# Mutating a nanobody against an AsnC/Lrp ligand-binding domain protein

Target, a transcription regulator AsnC/Lrp ligand binding domain-containing protein: MVIGVTMINVVPGQEKATYSELCDLDGVKEVYHVFGEYDFVAVIDVQGLSALNKLVDHIRENKSVTATKTVVGAEL

Starting nanobody (VHH): QVQLVESGGGLVQPGGSLRLSCAASGFTSPPKMMAWFRQAPGKEREGVSWLRVKKGRPTYVDSVKDRFTISRHNANNTVYLQMNMLKPEDTAIYYCAANDWIPIEYYEENFDYWGQGTQVTVSS

Co-folded model of the target and the binder:
């Protein structure tokens, strides 16, 4: 089980549509609308780093997504 | 085209139970979110429960938490509201609502499709 936190920027005007799409993705546990450098923060819970990378790649393929930055949870 | 039809309302004594149903038809793809709202006499319509269909994740307003359960049967496009330990304050017209998208905020103005409502009356 791997926890990822992905910060996401979207094309201005596409926030509502992209939020809905992100919420529906398998492995995305929560999506938060935030203020600051990024538009959304997605909490990802998947089985292994390979699954995390695939999900982040899928998010980047969305035409409305302009940037992502992912940090991986450090559990001891 | 899209139709939501509520059923299961009625008169019940305090402490009793009712199960509401909402049958959805006419969607080109399954709705992504379904919800129950209610409007008591002389009051504004308020949200009661919400279900993100794909994830099966329910949300409830605090006043009905642990008494009401929202659920969905995948074999038909029907959502249910099981209402237990009913109180006179639960008396209202109950409305089913749905979207083919998931809103950031679950306000009534963010729901595109609505049923006609079913009356629930809780009185001694």
């Amino acid at each position: 089980m791997v926890i990822g936190v992905t910060m996401i920027n979207v094309v201005p005007g596409q926030e509502k549509a992209t939020y809905s799409e992100l919420c529906d993705l398998d492995g995305v546990k929560e999506v938060y609308h935030v203020f600051g450098e990024y538009d959304f923060v997605a909490v990802i819970d998947v089985q292994g780093l390979s699954a995390l990378n695939k999900l982040v790649d899928h998010i980047r393929e969305n035409k409305s997504v302009t940037a992502t930055k992912t940090v991986v949870g450090a559990e001891l | 085209q899209v139709q939501l039809v509520e059923s299961g309302g009625g008169l019940v004594q305090p402490g009793g139970s009712l199960r509401l149903s909402c049958a959805a038809s006419g969607f080109t793809s399954p709705p992504k979110m379904m919800a129950w709202f209610r409007q008591a006499p002389g009051k504004e319509r308020e949200g009661v429960s919400w279900l993100r269909v794909k994830k099966g994740r329910p949300t409830y307003v605090d006043s009905v938490k642990d008494r009401f359960t929202i659920s969905r049967h995948n074999a038909n496009n029907t959502v249910y509201l099981q209402m237990n330990m009913l109180k006179p304050e639960d008396t209202a017209i109950y409305y089913c609502a749905a979207n083919d998208w998931i809103p950031i905020e679950y306000y009534e103005e963010n729901f595109d499709y609505w049923g006609q409502g079913t009356q629930v009356t809780v009185s001694s």

The site combines a helical stretch of the target (E15, K16, Y19, S20, C23, D24), the following loop (L25, D26, V28) and the strand residues H33 and F40. Numbering is sequential along each chain and follows no antibody scheme. All structures and changes in binding described here are computed, and none is measured.

The nanobody's CDR1 and CDR2 present basic side chains. Its K32 pairs with target D24, K54 with D26 and R57 with E30, while R52, K54 and K55 hydrogen-bond to the target backbone. From CDR3, I102 rests on target S20 and C23, and I104 on Y19 and H33. This design is the current lead as we begin. Mutated positions always belong to the nanobody.

## Step 1: K32→M + R52→N

The double mutant comes out behind in the prediction. K32 forms a salt bridge with target D24, and R52 lies against C23, hydrogen-bonding to its backbone. With both positive charges removed, the nanobody cannot be placed reliably. This step does not tell us which loss matters more.

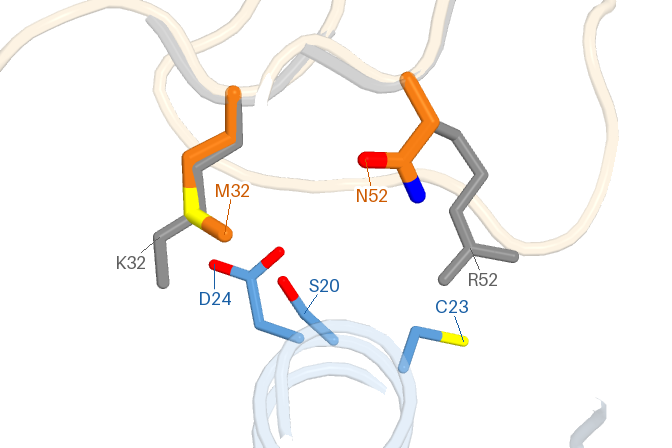
K32→M + R52→N, overlaid on the earlier pose near S20, C23 and D24, with old side chains gray, new ones orange and target residues blue. Throughout, dashed lines are the polar contacts of just the one model drawn; some don't hold up in repeat predictions, and the text doesn't count them.

## Step 2: I104→V

Predicted affinity decreases. I104 touches the rings of target Y19 and H33, whereas the valine variant has no dependable binding mode. Valine is one carbon smaller and may fill too little of this aromatic patch.

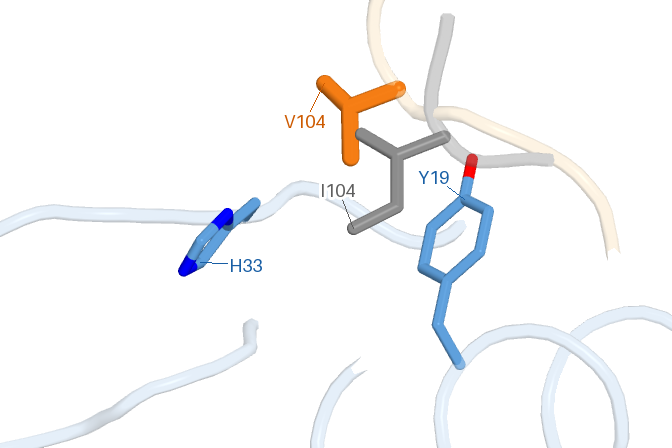
I104→V beside target Y19 and H33.

## Step 3: R52→V

This mutation is predicted to be harmful. Arginine reaches from CDR2 to the backbone of target C23, and a short hydrocarbon side chain cannot donate that hydrogen bond. That may be why the modelled complex becomes uncertain.

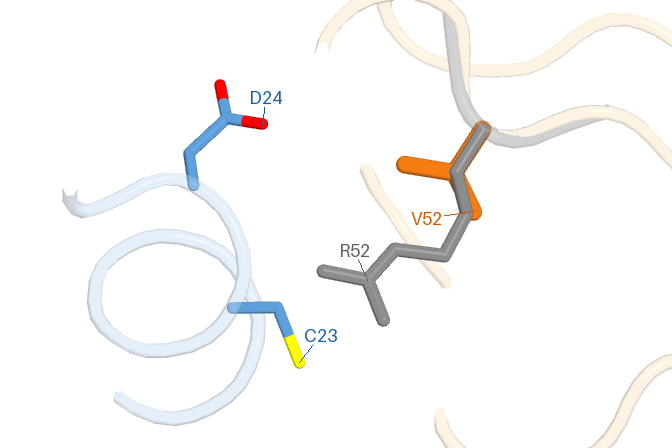
R52→V, overlaid on the earlier pose, with target C23 and D24.

## Step 4: R52→N

Asparagine on its own also comes out behind in the prediction, with no clear pose. It can donate hydrogen bonds, but it is neutral and probably too short to reach target C23 as arginine does. This half of step 1 is thus enough to cause a setback.

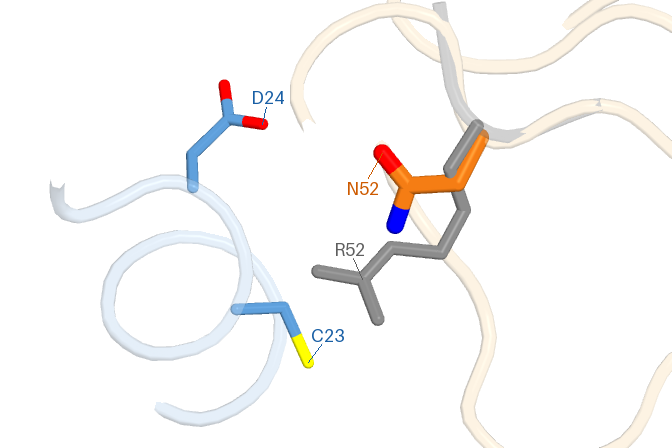
R52→N, superposed on the earlier pose, near target C23 and D24.

## Step 5: K32→N

Here predicted affinity decreases. Lysine lies along target D24 and pairs with its carboxylate, while the asparagine variant cannot be docked with confidence. A short, neutral amide is presumably a poor substitute for that salt bridge.

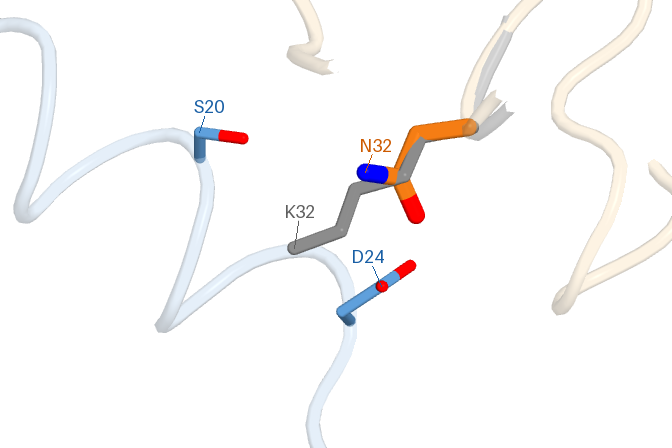
K32→N, overlaid on the earlier pose, with target S20 and D24.

## Step 6: R52→Q

Glutamine is predicted to be harmful, and the complex is poorly defined. Although longer than asparagine, it still lacks the reach and charge that arginine brings to target C23. A hydrogen-bond donor alone does not seem to suffice.

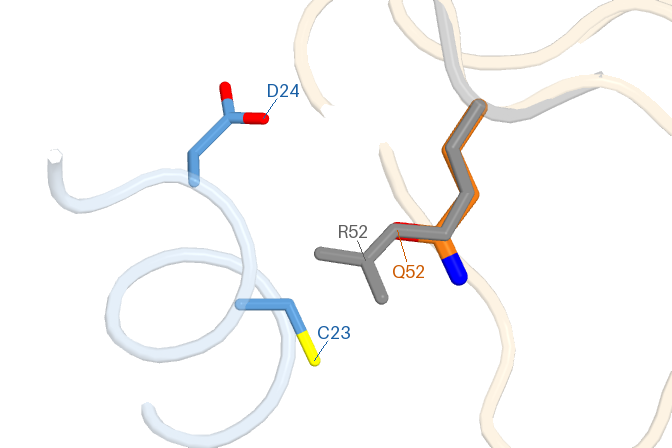
R52→Q on the earlier pose, next to target C23 and D24.

## Step 7: I102→V

The valine variant comes out behind in the prediction. I102 sits against target S20 and C23, with a backbone hydrogen bond to S20. Valine has the same main chain yet gives no trustworthy pose, suggesting that side-chain fit against the helix matters.

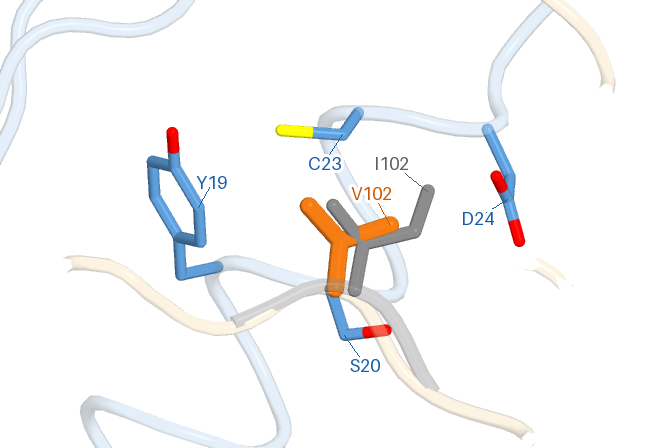
I102→V among target Y19, S20, C23 and D24.

## Step 8: P103→K

Predicted affinity decreases, and the nanobody's placement becomes unclear. P103 only grazes target Y19, so its contacts explain little. Proline restricts the backbone and may hold CDR3 in shape between I102 and I104.

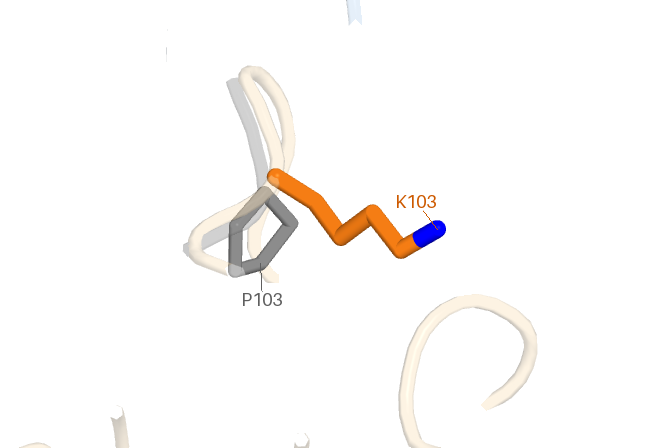
P103→K, overlaid on the earlier pose, with no target residue near enough to draw.

## Step 9: P103→E

Glutamate is likewise predicted to be harmful. In place of proline's light touch on target Y19 there is no settled interface to inspect. Opposite charges give the same result, which points toward loss of the proline as the cause. The starting design remains the current lead.

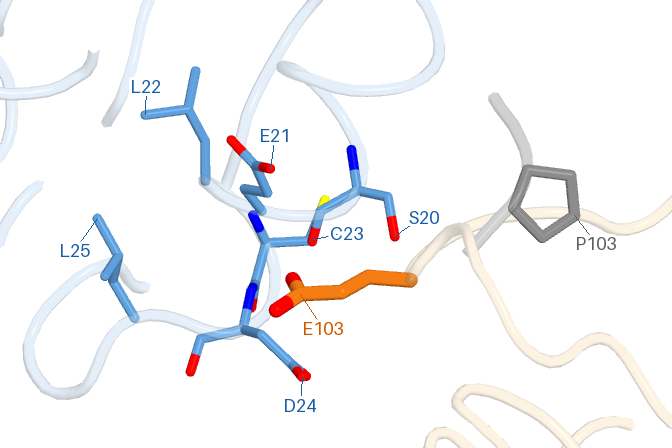
P103→E, superposed on the earlier pose, with target residues S20 through L25.

## Step 10: K32→R + I104→W

This pair comes out ahead in the prediction and becomes the current lead. R32 keeps the salt bridge to target D24 and also leans on S20, hydrogen-bonding to its backbone. Where isoleucine met target Y19 and H33, tryptophan extends to E15, K16 and F40 as well. A broad indole plausibly suits this aromatic surface between helix and strands.

Elsewhere, nanobody K55 gains a hydrogen bond to the target's C23 backbone, I102 picks up Y19, and K54 loses its salt bridge to D26. The two mutations arrive together, so neither can claim the gain alone.

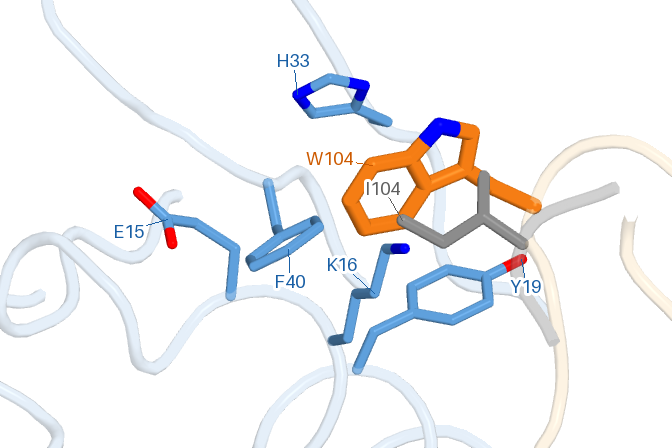
I104→W with target E15, K16, Y19, H33 and F40.

## Step 11: I102→L

Predicted affinity decreases sharply. In the current lead, I102 nestles against target Y19, S20 and C23, but leucine yields no reliable complex. The two residues are isomers with different branch points, so shape appears to count as well as hydrophobicity.

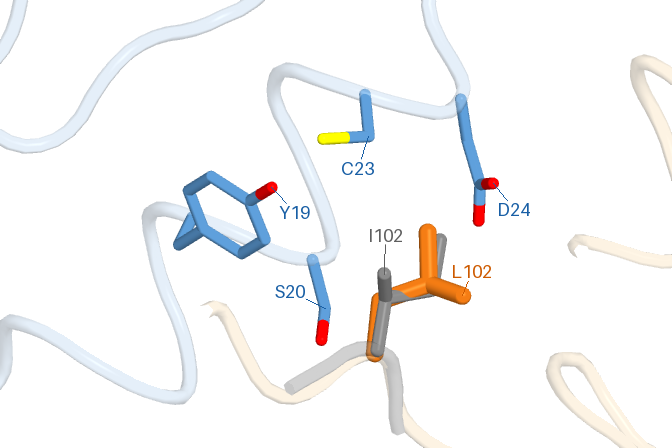
I102→L beside target Y19, S20, C23 and D24.

## Step 12: R57→I

This mutation is predicted to be helpful, and it joins R32 and W104 in the current lead. The salt bridge from CDR2 to target E30 disappears, and isoleucine makes no lasting contact with the target, so the contacts do not explain the gain. An exposed ion pair can be worth little once the cost of shedding water is paid.

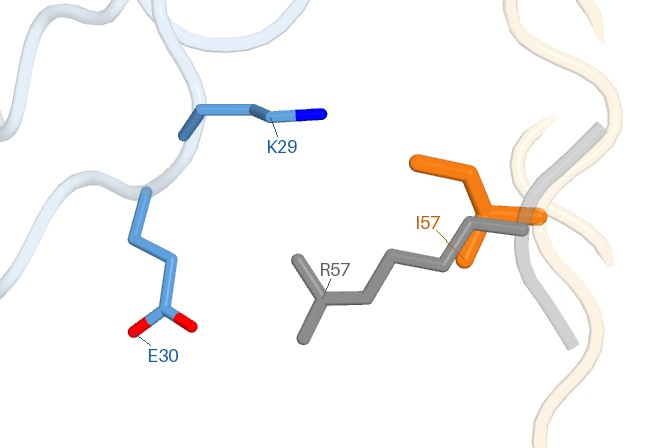
R57→I near target K29 and E30.

## Step 13: R32→H

Histidine comes out far behind in the prediction, with an uncertain pose. Arginine engages both the S20 backbone and the D24 carboxylate of the target. Being shorter and mostly uncharged at neutral pH, histidine probably cannot sustain the ion pair, much like asparagine earlier.

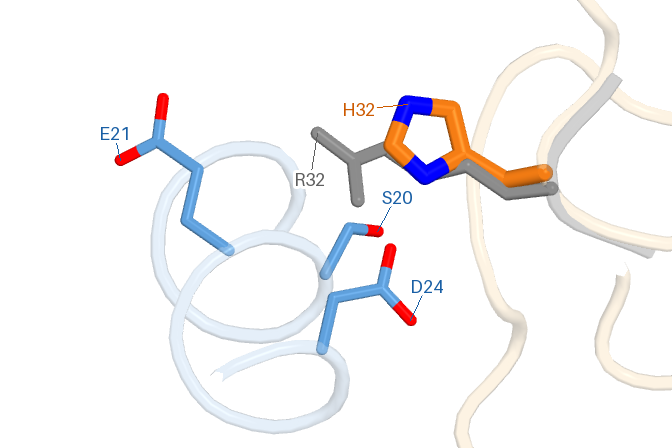
R32→H with target S20, E21 and D24.

## Step 14: W104→N

Predicted affinity decreases steeply. Asparagine touches target Y19 and hydrogen-bonds to it, but gives up tryptophan's contacts with E15, H33 and F40. Nanobody R52 also stops resting on target C23, and I102 loses Y19. The new polar bond apparently cannot make up for the lost surface coverage.

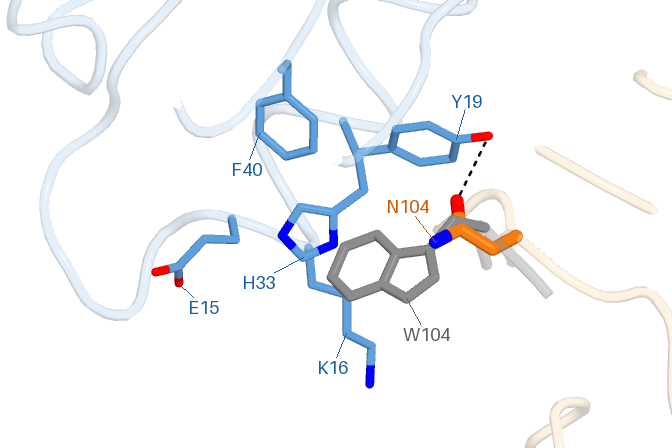
W104→N facing target E15, K16, Y19, H33 and F40.

## Step 15: I102→D

Aspartate is predicted to be very harmful and leaves the binding mode unresolved. It would put a carboxylate where isoleucine covers target Y19, S20 and C23, close to the acidic D24. Charge likely compounds the poor fit inferred for valine and leucine.

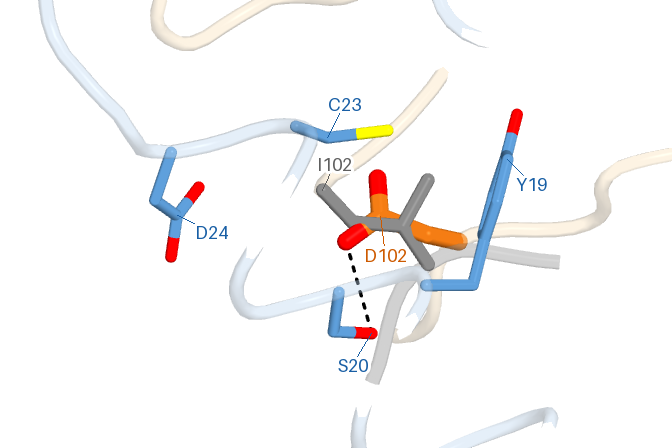
I102→D among target Y19, S20, C23 and D24.

## Step 16: K54→D + W101→Y

Together these come out far behind in the prediction, without a credible pose. In the current lead, K54 lies against target D24 and W101 against target K16. Aspartate could be repelled by the target's acids, and tyrosine offers a smaller ring, but their effects cannot be separated here.

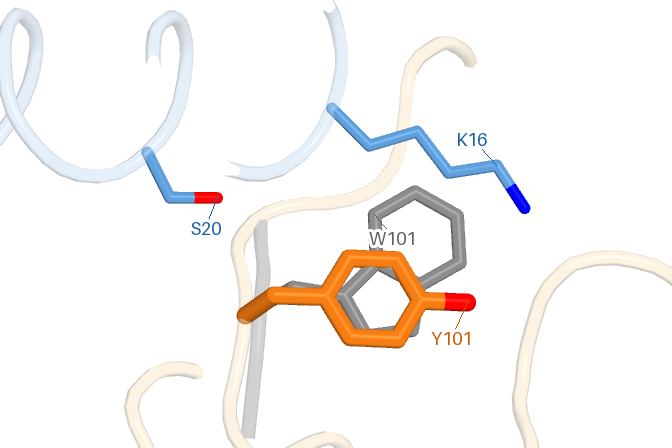
W101→Y, overlaid on the earlier pose, with target K16 and S20.

## Step 17: R52→E

The charge reversal brings a large decrease in predicted affinity, and no firm placement emerges. Glutamate cannot donate arginine's hydrogen bond to the target's C23 backbone, and it adds negative charge near D24. Like the other replacements, it suggests a need for a long, positive donor.

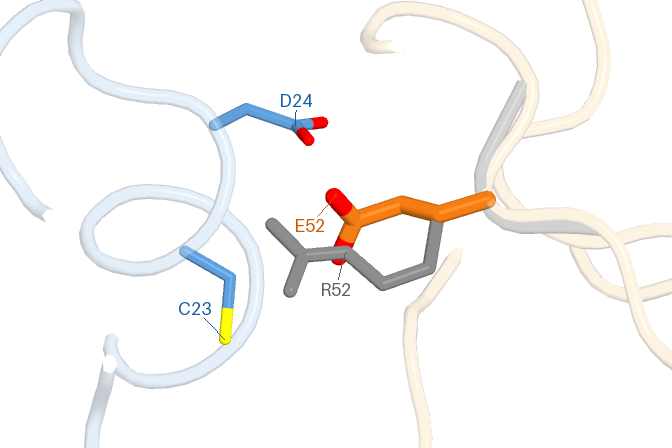
R52→E, superposed on the earlier pose, near target C23 and D24.

## Step 18: R32→K

Restoring lysine is predicted to be helpful, and this variant becomes the current lead. K32 retains the salt bridge to target D24 but drops arginine's contacts with S20. Nanobody K54 regains a hydrogen bond to the target's D24 backbone, while I102 loses touch with Y19.

These exchanges do not clearly explain the gain, though they suggest that the ion pair is what matters at position 32. They also make tryptophan the likelier source of the improvement in step 10, although it is never tested alone.

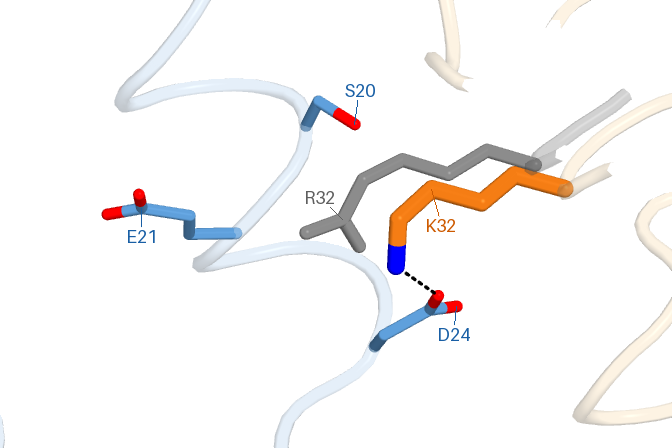
R32→K with target S20, E21 and D24.

## The resulting design

Best design overall: QVQLVESGGGLVQPGGSLRLSCAASGFTSPPKMMAWFRQAPGKEREGVSWLRVKKGIPTYVDSVKDRFTISRHNANNTVYLQMNMLKPEDTAIYYCAANDWIPWEYYEENFDYWGQGTQVTVSS

It differs from the start by R57→I + I104→W and comes out far ahead of it in the prediction. The modelled interface, held with moderate confidence, includes a hydrogen bond from W104 to target H33.

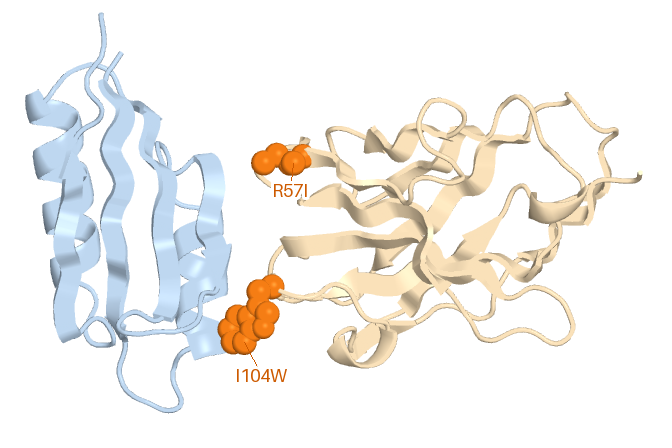
The final complex, with the target pale blue, the nanobody pale orange and the side chains that differ from the start as orange spheres.

## What this target wants from a binder

The predictions favor a large aromatic residue at nanobody position 104, with tryptophan spanning target E15, K16, Y19, H33 and F40. Beside it, they favor isoleucine at 102, fitted against target S20 and C23, and proline at 103, probably for loop shape.

Around the end of the target helix, they favor long, basic side chains: lysine at 32 to pair with D24 and arginine at 52 to bond to the C23 backbone. Nanobody K54 and K55 add hydrogen bonds to the target backbone, and W101 covers target K16, though none of these is tested alone. The salt bridge to target E30 appears dispensable, with isoleucine preferred at 57.

On the same computed evidence, avoid neutral residues at 32, neutral or acidic ones at 52, charges at 103 and small side chains at 104. At 102, avoid aspartate and even isoleucine's close relatives, valine and leucine.